The target is an amino acid-binding protein from Alphaproteobacteria.

Target sequence: MAHEARIAISCPDRSGLISALTGHLFNMGADIGAASFAALSSTAEFTAFVQLPNDFSHDDVRISLAALPELAGAEISVTALSPTTTQAENAHGTHRIEVRGTDRPGLVARLTEAFADFGANIERMDCERVSSVSTEDYIIRIEAWIPTERAETCLAAVDNTAQSLGLSSRAETI

Starting minibinder sequence: SLFSDNDDEYWRELYRRMKEKQERIKNRPGPKSAKAKATIKVLIHSYRNGLSLRRNEKVLGEELLREIVDFVMSDDDELDD

The predicted pose of the binder on its target:
């Protein structure tokens, strides 16, 4: 029988990284479930929930991943799956939020705190810089699960936070 | 190169040798033995799933694959652990 594991990898970002990771998991017969990847500055973060063949220990997976040339310098953890049933049931985002403007110290922390205050879960967050001739904008895109009864108030708090920092926000229901 | 497109017969022989090597080294301690055991296990599953040796070379890289293949085809089970 197969068994479940969580794989988390932090490593220097480089060409071919995601292809090597996913190809290796496919070659060992792992079934990749939920997965996320983000390259931030010079660091890549990968998290996946996988089903592994019965004869693969967590150490086997970690060691074989660590041997890949693309993962030189990586920190790799492979652990028993630690889900919460409530989070699994609420894995779908309910809203998509975009915040745009000049980057400010602590912007991400303040935004994420607003979501947390209303019991929302951030399912995905992407940040990018967009340059123009005369300006450089910072764009944060968030997919979040927000409890229905608190969604209007949560989004208002997020917008107030953005405005207090001189940024604009918009939101849509998914 | 050991990993040309015409290696189907070689891949089958390598699989047989990998299963034999896996049994002989299953209880060997040490980090080099652990790497060999884990990588051999990946290759065995890749073969059973119908994947080619070329695909494993693409993912593992030439150096790592050659290292493991040389070890598997050798009668010497010792690694410098």

Nothing here was tested at the bench: all structures and effects on binding are a model's predictions.

## Variant 1

Problem: Is the A34->L + V59->S variant going to bind the target worse than the starting design?

Solution: Yes, it is predicted to bind far worse, and no reliable complex emerges. Binder A34, in helix 2, only grazes target I63, while V59, in helix 3, rests against target G23 and H24. A small, polar serine may cover that helical surface poorly, though the added bulk at 34 could also matter. The starting design remains the parent, the best design so far, on which each variant is built.

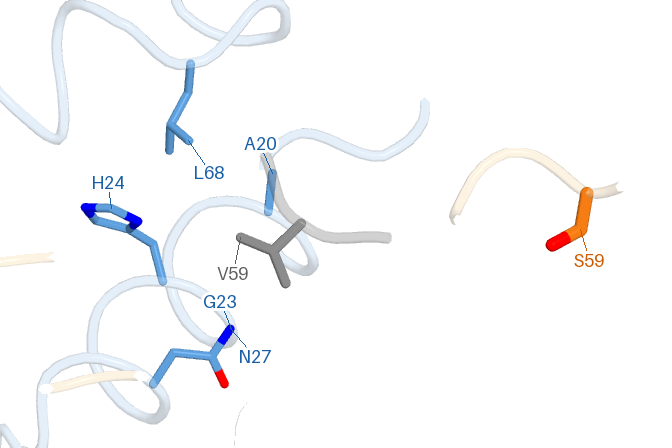
V59->S is overlaid on the parent's pose near target G23 and H24, with the old side chain gray, the new one orange and target residues blue. Here and below, any dashes link polar atoms that lie close in one sampled model; the text goes by what most predictions agree on, which may be fewer bonds.

## Variant 2

Problem: How would binding shift if the binder took on V42->I + L51->I?

Solution: It would likely weaken sharply, with the binder's placement left uncertain. Binder V42, in helix 2, nestles among target H24, N27, M28 and F56, and loop residue L51 lies against target F26 and N27. Both mutations keep the hydrophobic character, so shape may be the issue: isoleucine is larger than valine and branches closer to the backbone than leucine.

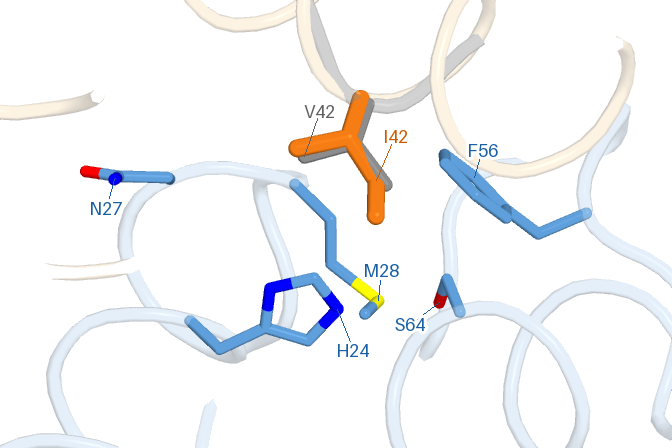
V42->I is overlaid on the parent's pose among target H24, N27, M28 and F56.

## Variant 3

Problem: How would A34->E + L51->Y change the binder's engagement with the target?

Solution: It weakens predicted engagement. Binder E34 brushes target I63 just as alanine does, adding a charge but no new partner. Binder Y51 still meets target F26 but loses leucine's contact with N27, perhaps because a flat ring follows this surface less closely. The parent stays.

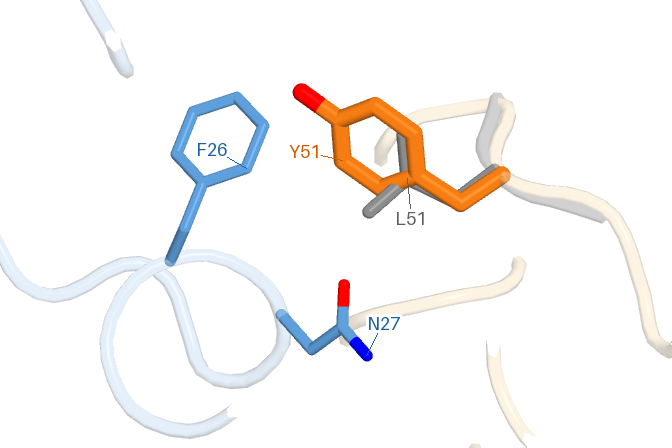
L51->Y appears beside target F26 and N27, with the parent overlaid on the variant's pose.

## Variant 4

Problem: After A38->R + L60->M, how well does this binder bind?

Solution: Probably far less well than before, and the model cannot place it reliably. Binder A38, in helix 2, sits against target D60, I63 and S64. Binder L60, in helix 3, is only marginally in contact with target H24, L68 and P69. Arginine might be hard to accommodate at 38 despite the nearby acid, but its effect cannot be separated from methionine's.

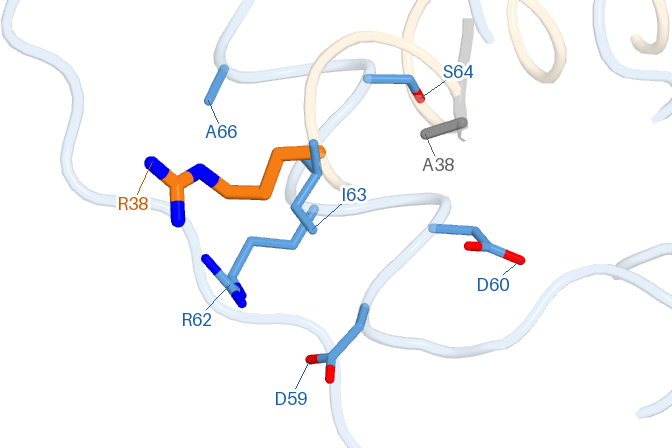
A38->R is overlaid on the parent's pose near target D60, I63 and S64.

## Variant 5

Problem: Is the V42->I + L51->R variant going to bind the target worse?

Solution: Yes, far worse by prediction, with no dependable bound structure. Isoleucine again enlarges the binder side chain facing target H24, N27, M28 and F56, while arginine puts a charge where leucine covers target F26 and N27. Variant 2 changes the same positions, so the comparison does not reveal which is more sensitive.

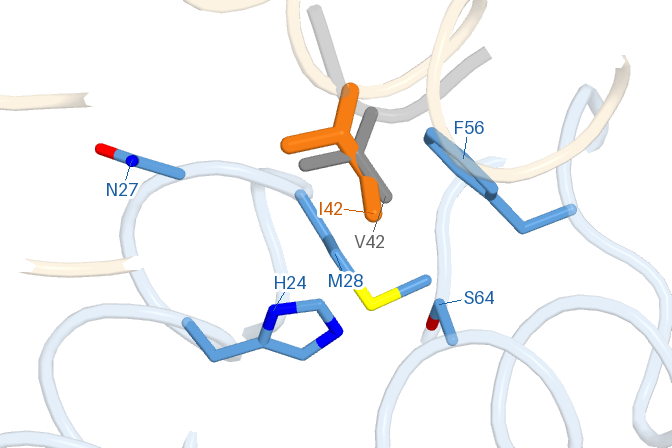
V42->I is shown with target H24, N27, M28 and F56.

## Variant 6

Problem: How would binding shift if the binder took on K35->V + K41->W?

Solution: It would likely weaken greatly, and no clear docking is found. Both lysines belong to binder helix 2. K35 leans on target A67, while K41 lies against target F56, hydrogen-bonds to the backbone of D55 and forms a salt bridge with D60. Tryptophan cannot supply that positive charge, and valine may be too short to reach A67.

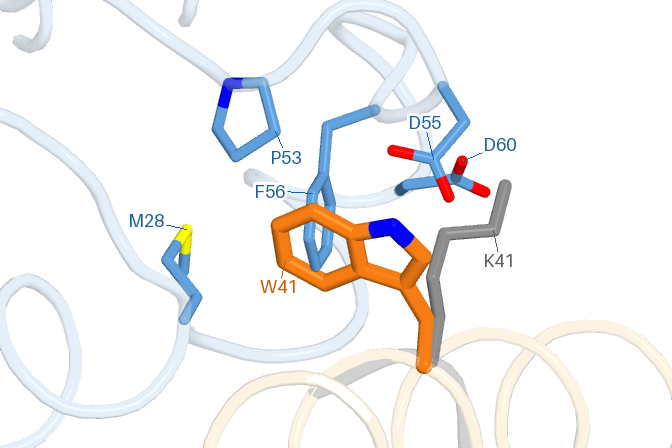
K41->W is overlaid on the parent's pose near target D55, F56 and D60.

## Variant 7

Problem: How would A38->I + V59->K change the binder's engagement with the target?

Solution: It greatly weakens predicted engagement, leaving the complex unresolved. Isoleucine adds hydrophobic bulk where binder A38 meets target D60, I63 and S64. Lysine replaces the compact V59 over target G23 and H24. Together with variant 1, this suggests that 59 prefers a nonpolar side chain, although neither variant changes it alone.

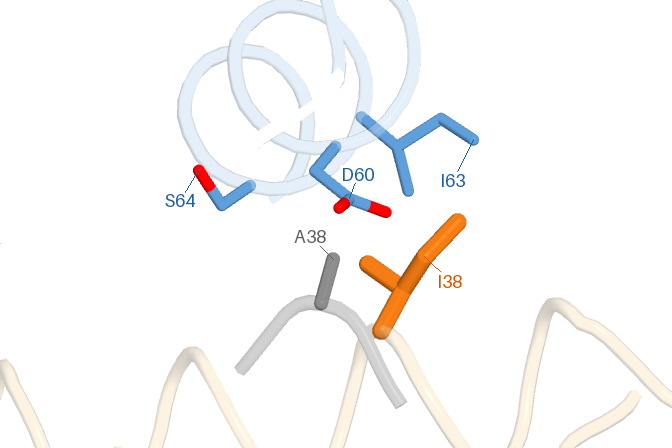
A38->I is overlaid on the parent's pose beside target D60, I63 and S64.

## Variant 8

Problem: After A34->R + H45->R, how well does this binder bind?

Solution: Probably better than before. Binder R34 makes firm contact with target I63, which alanine scarcely reaches. Further along helix 2, R45 keeps histidine's contacts with target M28, P53 and F56, and turns the hydrogen bond to D55 into a salt bridge. Arginine's long stem and charged tip plausibly suit a surface mixing hydrophobic and acidic residues. Either mutation could drive the gain, and both enter the new parent.

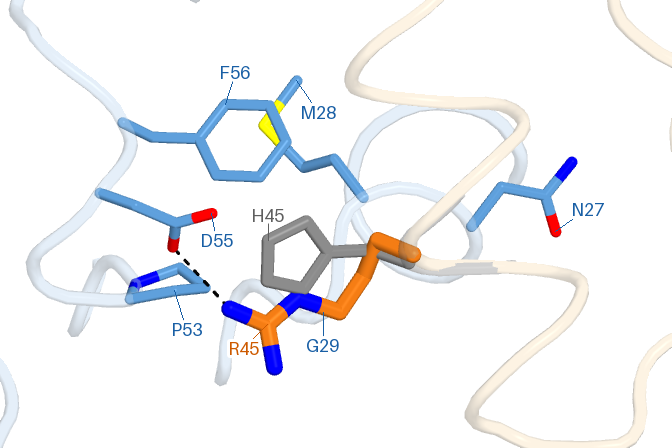
H45->R is shown with target M28, P53, D55 and F56.

## Variant 9

Problem: Is the S46->A + L51->R variant going to bind the target worse?

Solution: Yes, it is expected to bind much worse, and its position on the target is unclear. In the parent, binder S46 in helix 2 touches target N27, and L51 covers F26 and N27. Removing serine's hydroxyl while making 51 charged may disturb this shared patch from both sides.

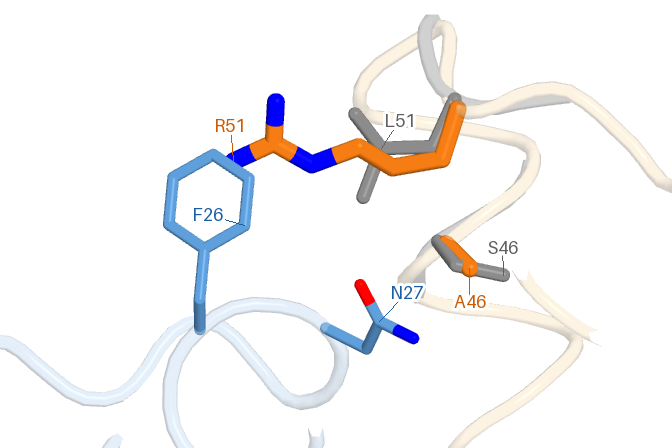
S46->A + L51->R is overlaid on the parent's pose beside target F26 and N27.

## Variant 10

Problem: How would binding shift if the binder took on R45->L + L64->I?

Solution: It would likely fall steeply, with no trustworthy complex to inspect. Leucine at binder position 45 could in principle meet target M28, P53 and F56, but it cannot keep arginine's salt bridge to D55. In binder helix 4, isoleucine also reshapes L64's contact with target A67. The lost charge pair is a plausible cause, though not an isolated one.

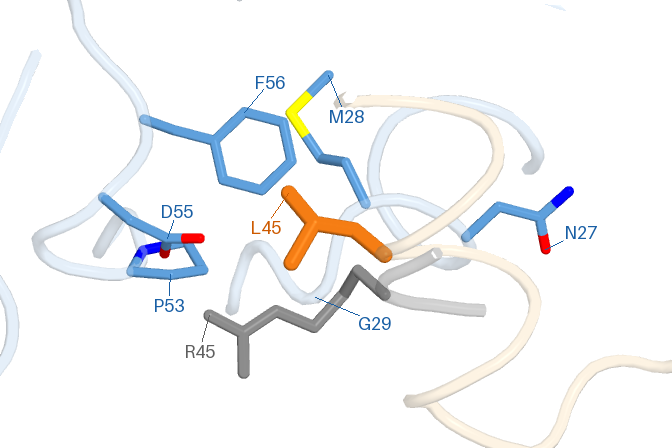
R45->L is overlaid on the parent's pose near target M28, P53, D55 and F56.

## Variant 11

Problem: How would R16->E + R55->Y change the binder's engagement with the target?

Solution: It weakens predicted engagement considerably. Binder position 16, in helix 1, makes no lasting target contact with either side chain. In helix 3, Y55 keeps arginine's contact with target F26 and adds N27, while binder S46 gains a hydrogen bond to N27. These contacts do not explain the drop. Losing two positive charges might affect the binder's fold or its longer-range attraction to the target.

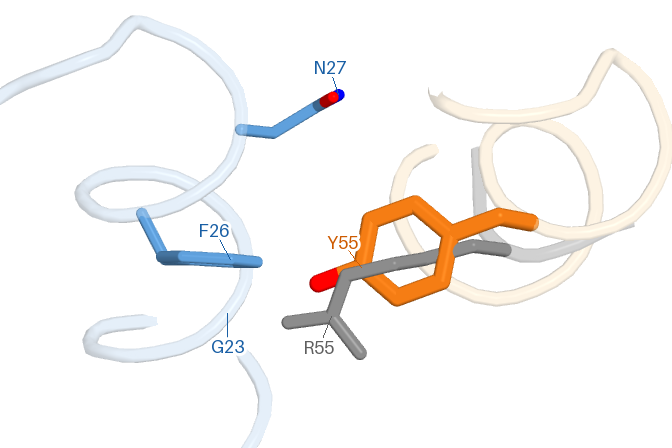
R55->Y is shown with target G23, F26 and N27.

## Variant 12

Problem: After T39->F + V42->T, how well does this binder bind?

Solution: Probably much less well, and the model settles on no convincing arrangement. Binder T39, in helix 2, only skims target A67, and phenylalanine is far larger. Threonine at 42 keeps roughly valine's shape but brings a hydroxyl to the site formed by target H24, N27, M28 and F56. Burying that polar group could be costly, although this pair cannot show it.

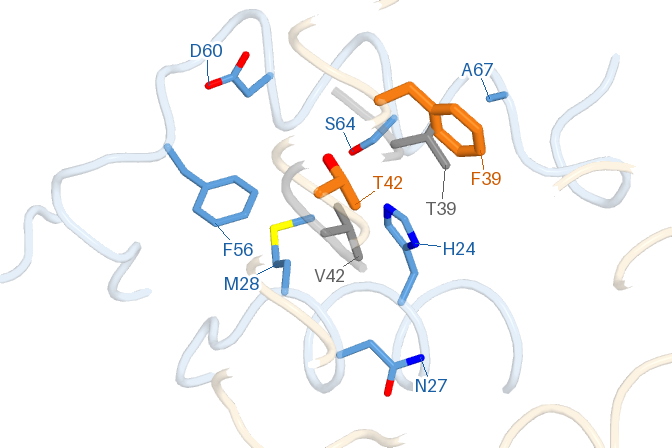
T39->F + V42->T is overlaid on the parent's pose near target H24, M28, F56 and A67.

## Variant 13

Problem: Is the A38->I + L51->R variant going to bind the target worse?

Solution: Yes, the prediction is far worse. Binder I38 retains alanine's contacts with target D60, I63 and S64, while R51 stays against target F26 and hydrogen-bonds to N27. Elsewhere, binder R34 gains a salt bridge to target D60, but binder K35 and K41 stop resting on target A67 and D60, respectively. This mixed picture does not clearly explain the loss, though every variant with R51 so far does badly.

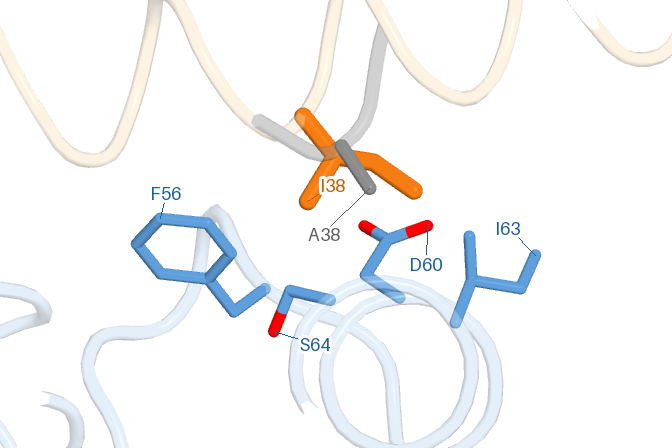
A38->I is shown with target F56, D60, I63 and S64.

## Variant 14

Problem: How would binding shift if the binder took on N49->S + L51->F?

Solution: It would likely weaken a great deal, and the binding mode becomes uncertain. Binder N49, in helix 2, has just a glancing contact with target G29. Phenylalanine keeps 51 hydrophobic but, like tyrosine, may fit target F26 and N27 less well than leucine does. Shortening 49 could also alter the adjoining binder loop.

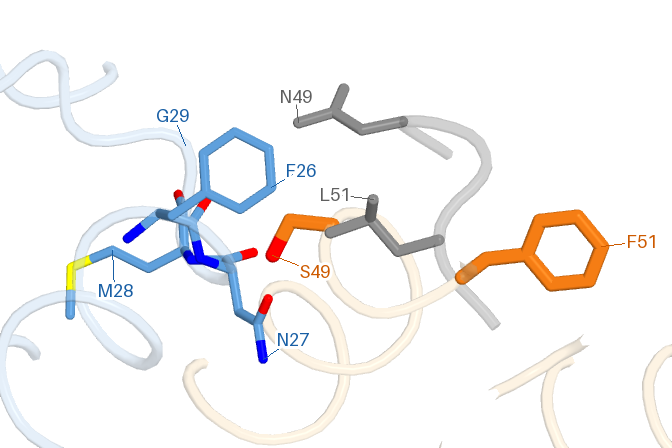
N49->S + L51->F is overlaid on the parent's pose near target F26, N27 and G29.

## Variant 15

Problem: How would N56->I + L64->F change the binder's engagement with the target?

Solution: It sharply weakens predicted engagement. Binder I56, in helix 3, grazes target N27 as asparagine does, and F64 sits against target A67 as leucine does. Binder S46 even gains a hydrogen bond to the backbone of target N27. The contacts leave the loss unexplained, so strain within the binder is only a guess.

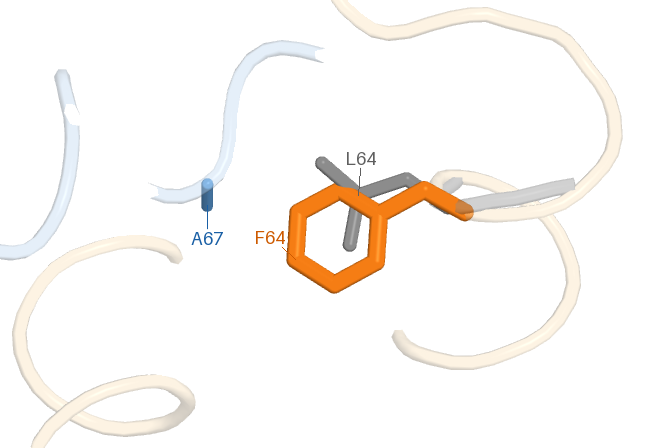
L64->F appears beside target A67, with the parent overlaid on the variant's pose.

## Variant 16

Problem: After R45->Q + R55->I, how well does this binder bind?

Solution: Probably far less well, with no credible placement on the target. Glutamine at binder position 45 can donate hydrogen bonds but cannot form the salt bridge to target D55. Isoleucine at binder position 55 shortens and neutralizes the side chain lying on target F26. Variants 10 and 11 also fare poorly when either arginine goes, so both may contribute.

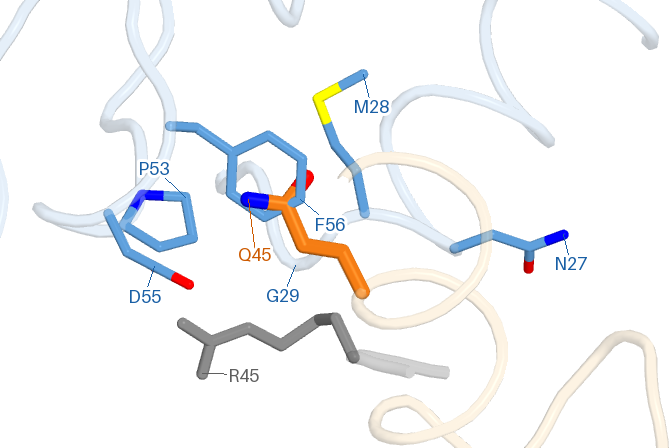
R45->Q is overlaid on the parent's pose near target M28, P53, D55 and F56.

## Variant 17

Problem: Is the A38->I + T39->F variant going to bind the target worse?

Solution: No, it is predicted to bind far better, and both mutations are kept. Binder I38 holds on to target D60 and I63 and trades S64 for F56. Binder F39 spans target H24, S64 and A67, where threonine hardly reaches A67. The larger hydrophobic pair seems to fill spare room along the target's helices.

Around them, binder R34 gains a hydrogen bond to target S57 and a salt bridge to D60, and binder R45 hydrogen-bonds to the backbone of target M28. Binder K41, V42 and L51 lose their packing against target D60, M28 and N27, respectively. Both mutations occur earlier in poor variants, so those losses may stem from their partners, or I38 and F39 may need each other.

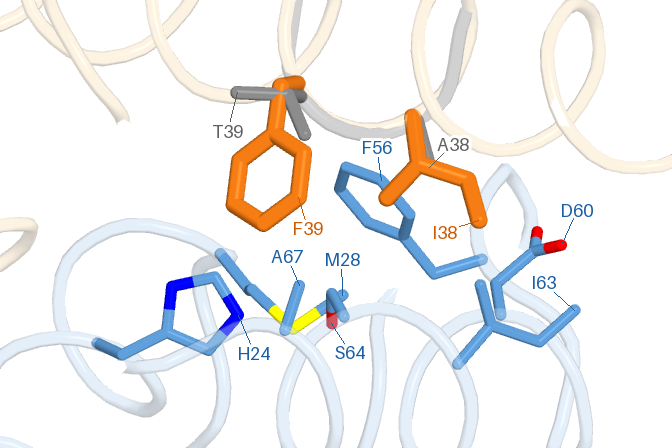
A38->I + T39->F appears among target H24, F56, D60, I63, S64 and A67, with the parent overlaid on the variant's pose.

## What the predictions favor

The best design overall is variant 17, carrying A34->R + A38->I + T39->F + H45->R. It is predicted to bind far better than the start, with a confidently modelled interface.

Final sequence: SLFSDNDDEYWRELYRRMKEKQERIKNRPGPKSRKAKIFIKVLIRSYRNGLSLRRNEKVLGEELLREIVDFVMSDDDELDD

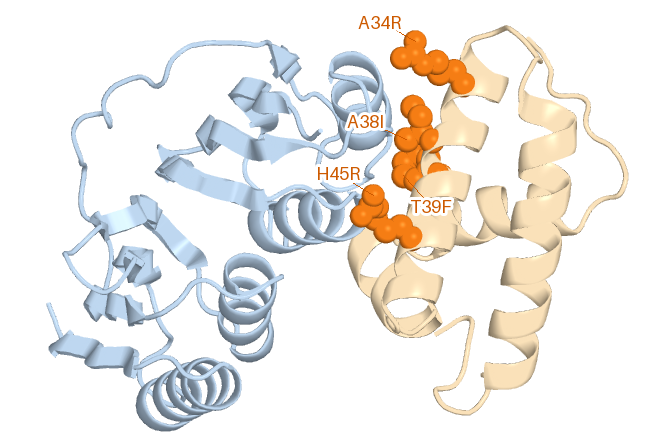
The whole final complex shows the target in pale blue and the binder in pale orange, with side chains that differ from the start as orange spheres.

Binder helix 2 carries most of the interface. The predictions favor a hydrophobic center of I38, F39 and the smaller V42, covering target H24, F56, I63 and A67. They favor long, positive side chains at either end, with binder R34 reaching target D60 and binder R45 reaching target D55, while K41 bonds to the backbone of D55.

Beyond that helix, binder V59 covers target G23 and H24, and binder L64 meets target A67 and L68. Binder R55 and K58 pair with target E113, although R55 also lies near the like-charged target R110.

Since all mutations come in pairs, the cautions are tentative. In the binder, the predictions argue against removing the positive charge at 41, 45 or 55, making 42 or 59 polar, enlarging 42, or replacing the leucines at 51 and 64, even with other hydrophobic residues.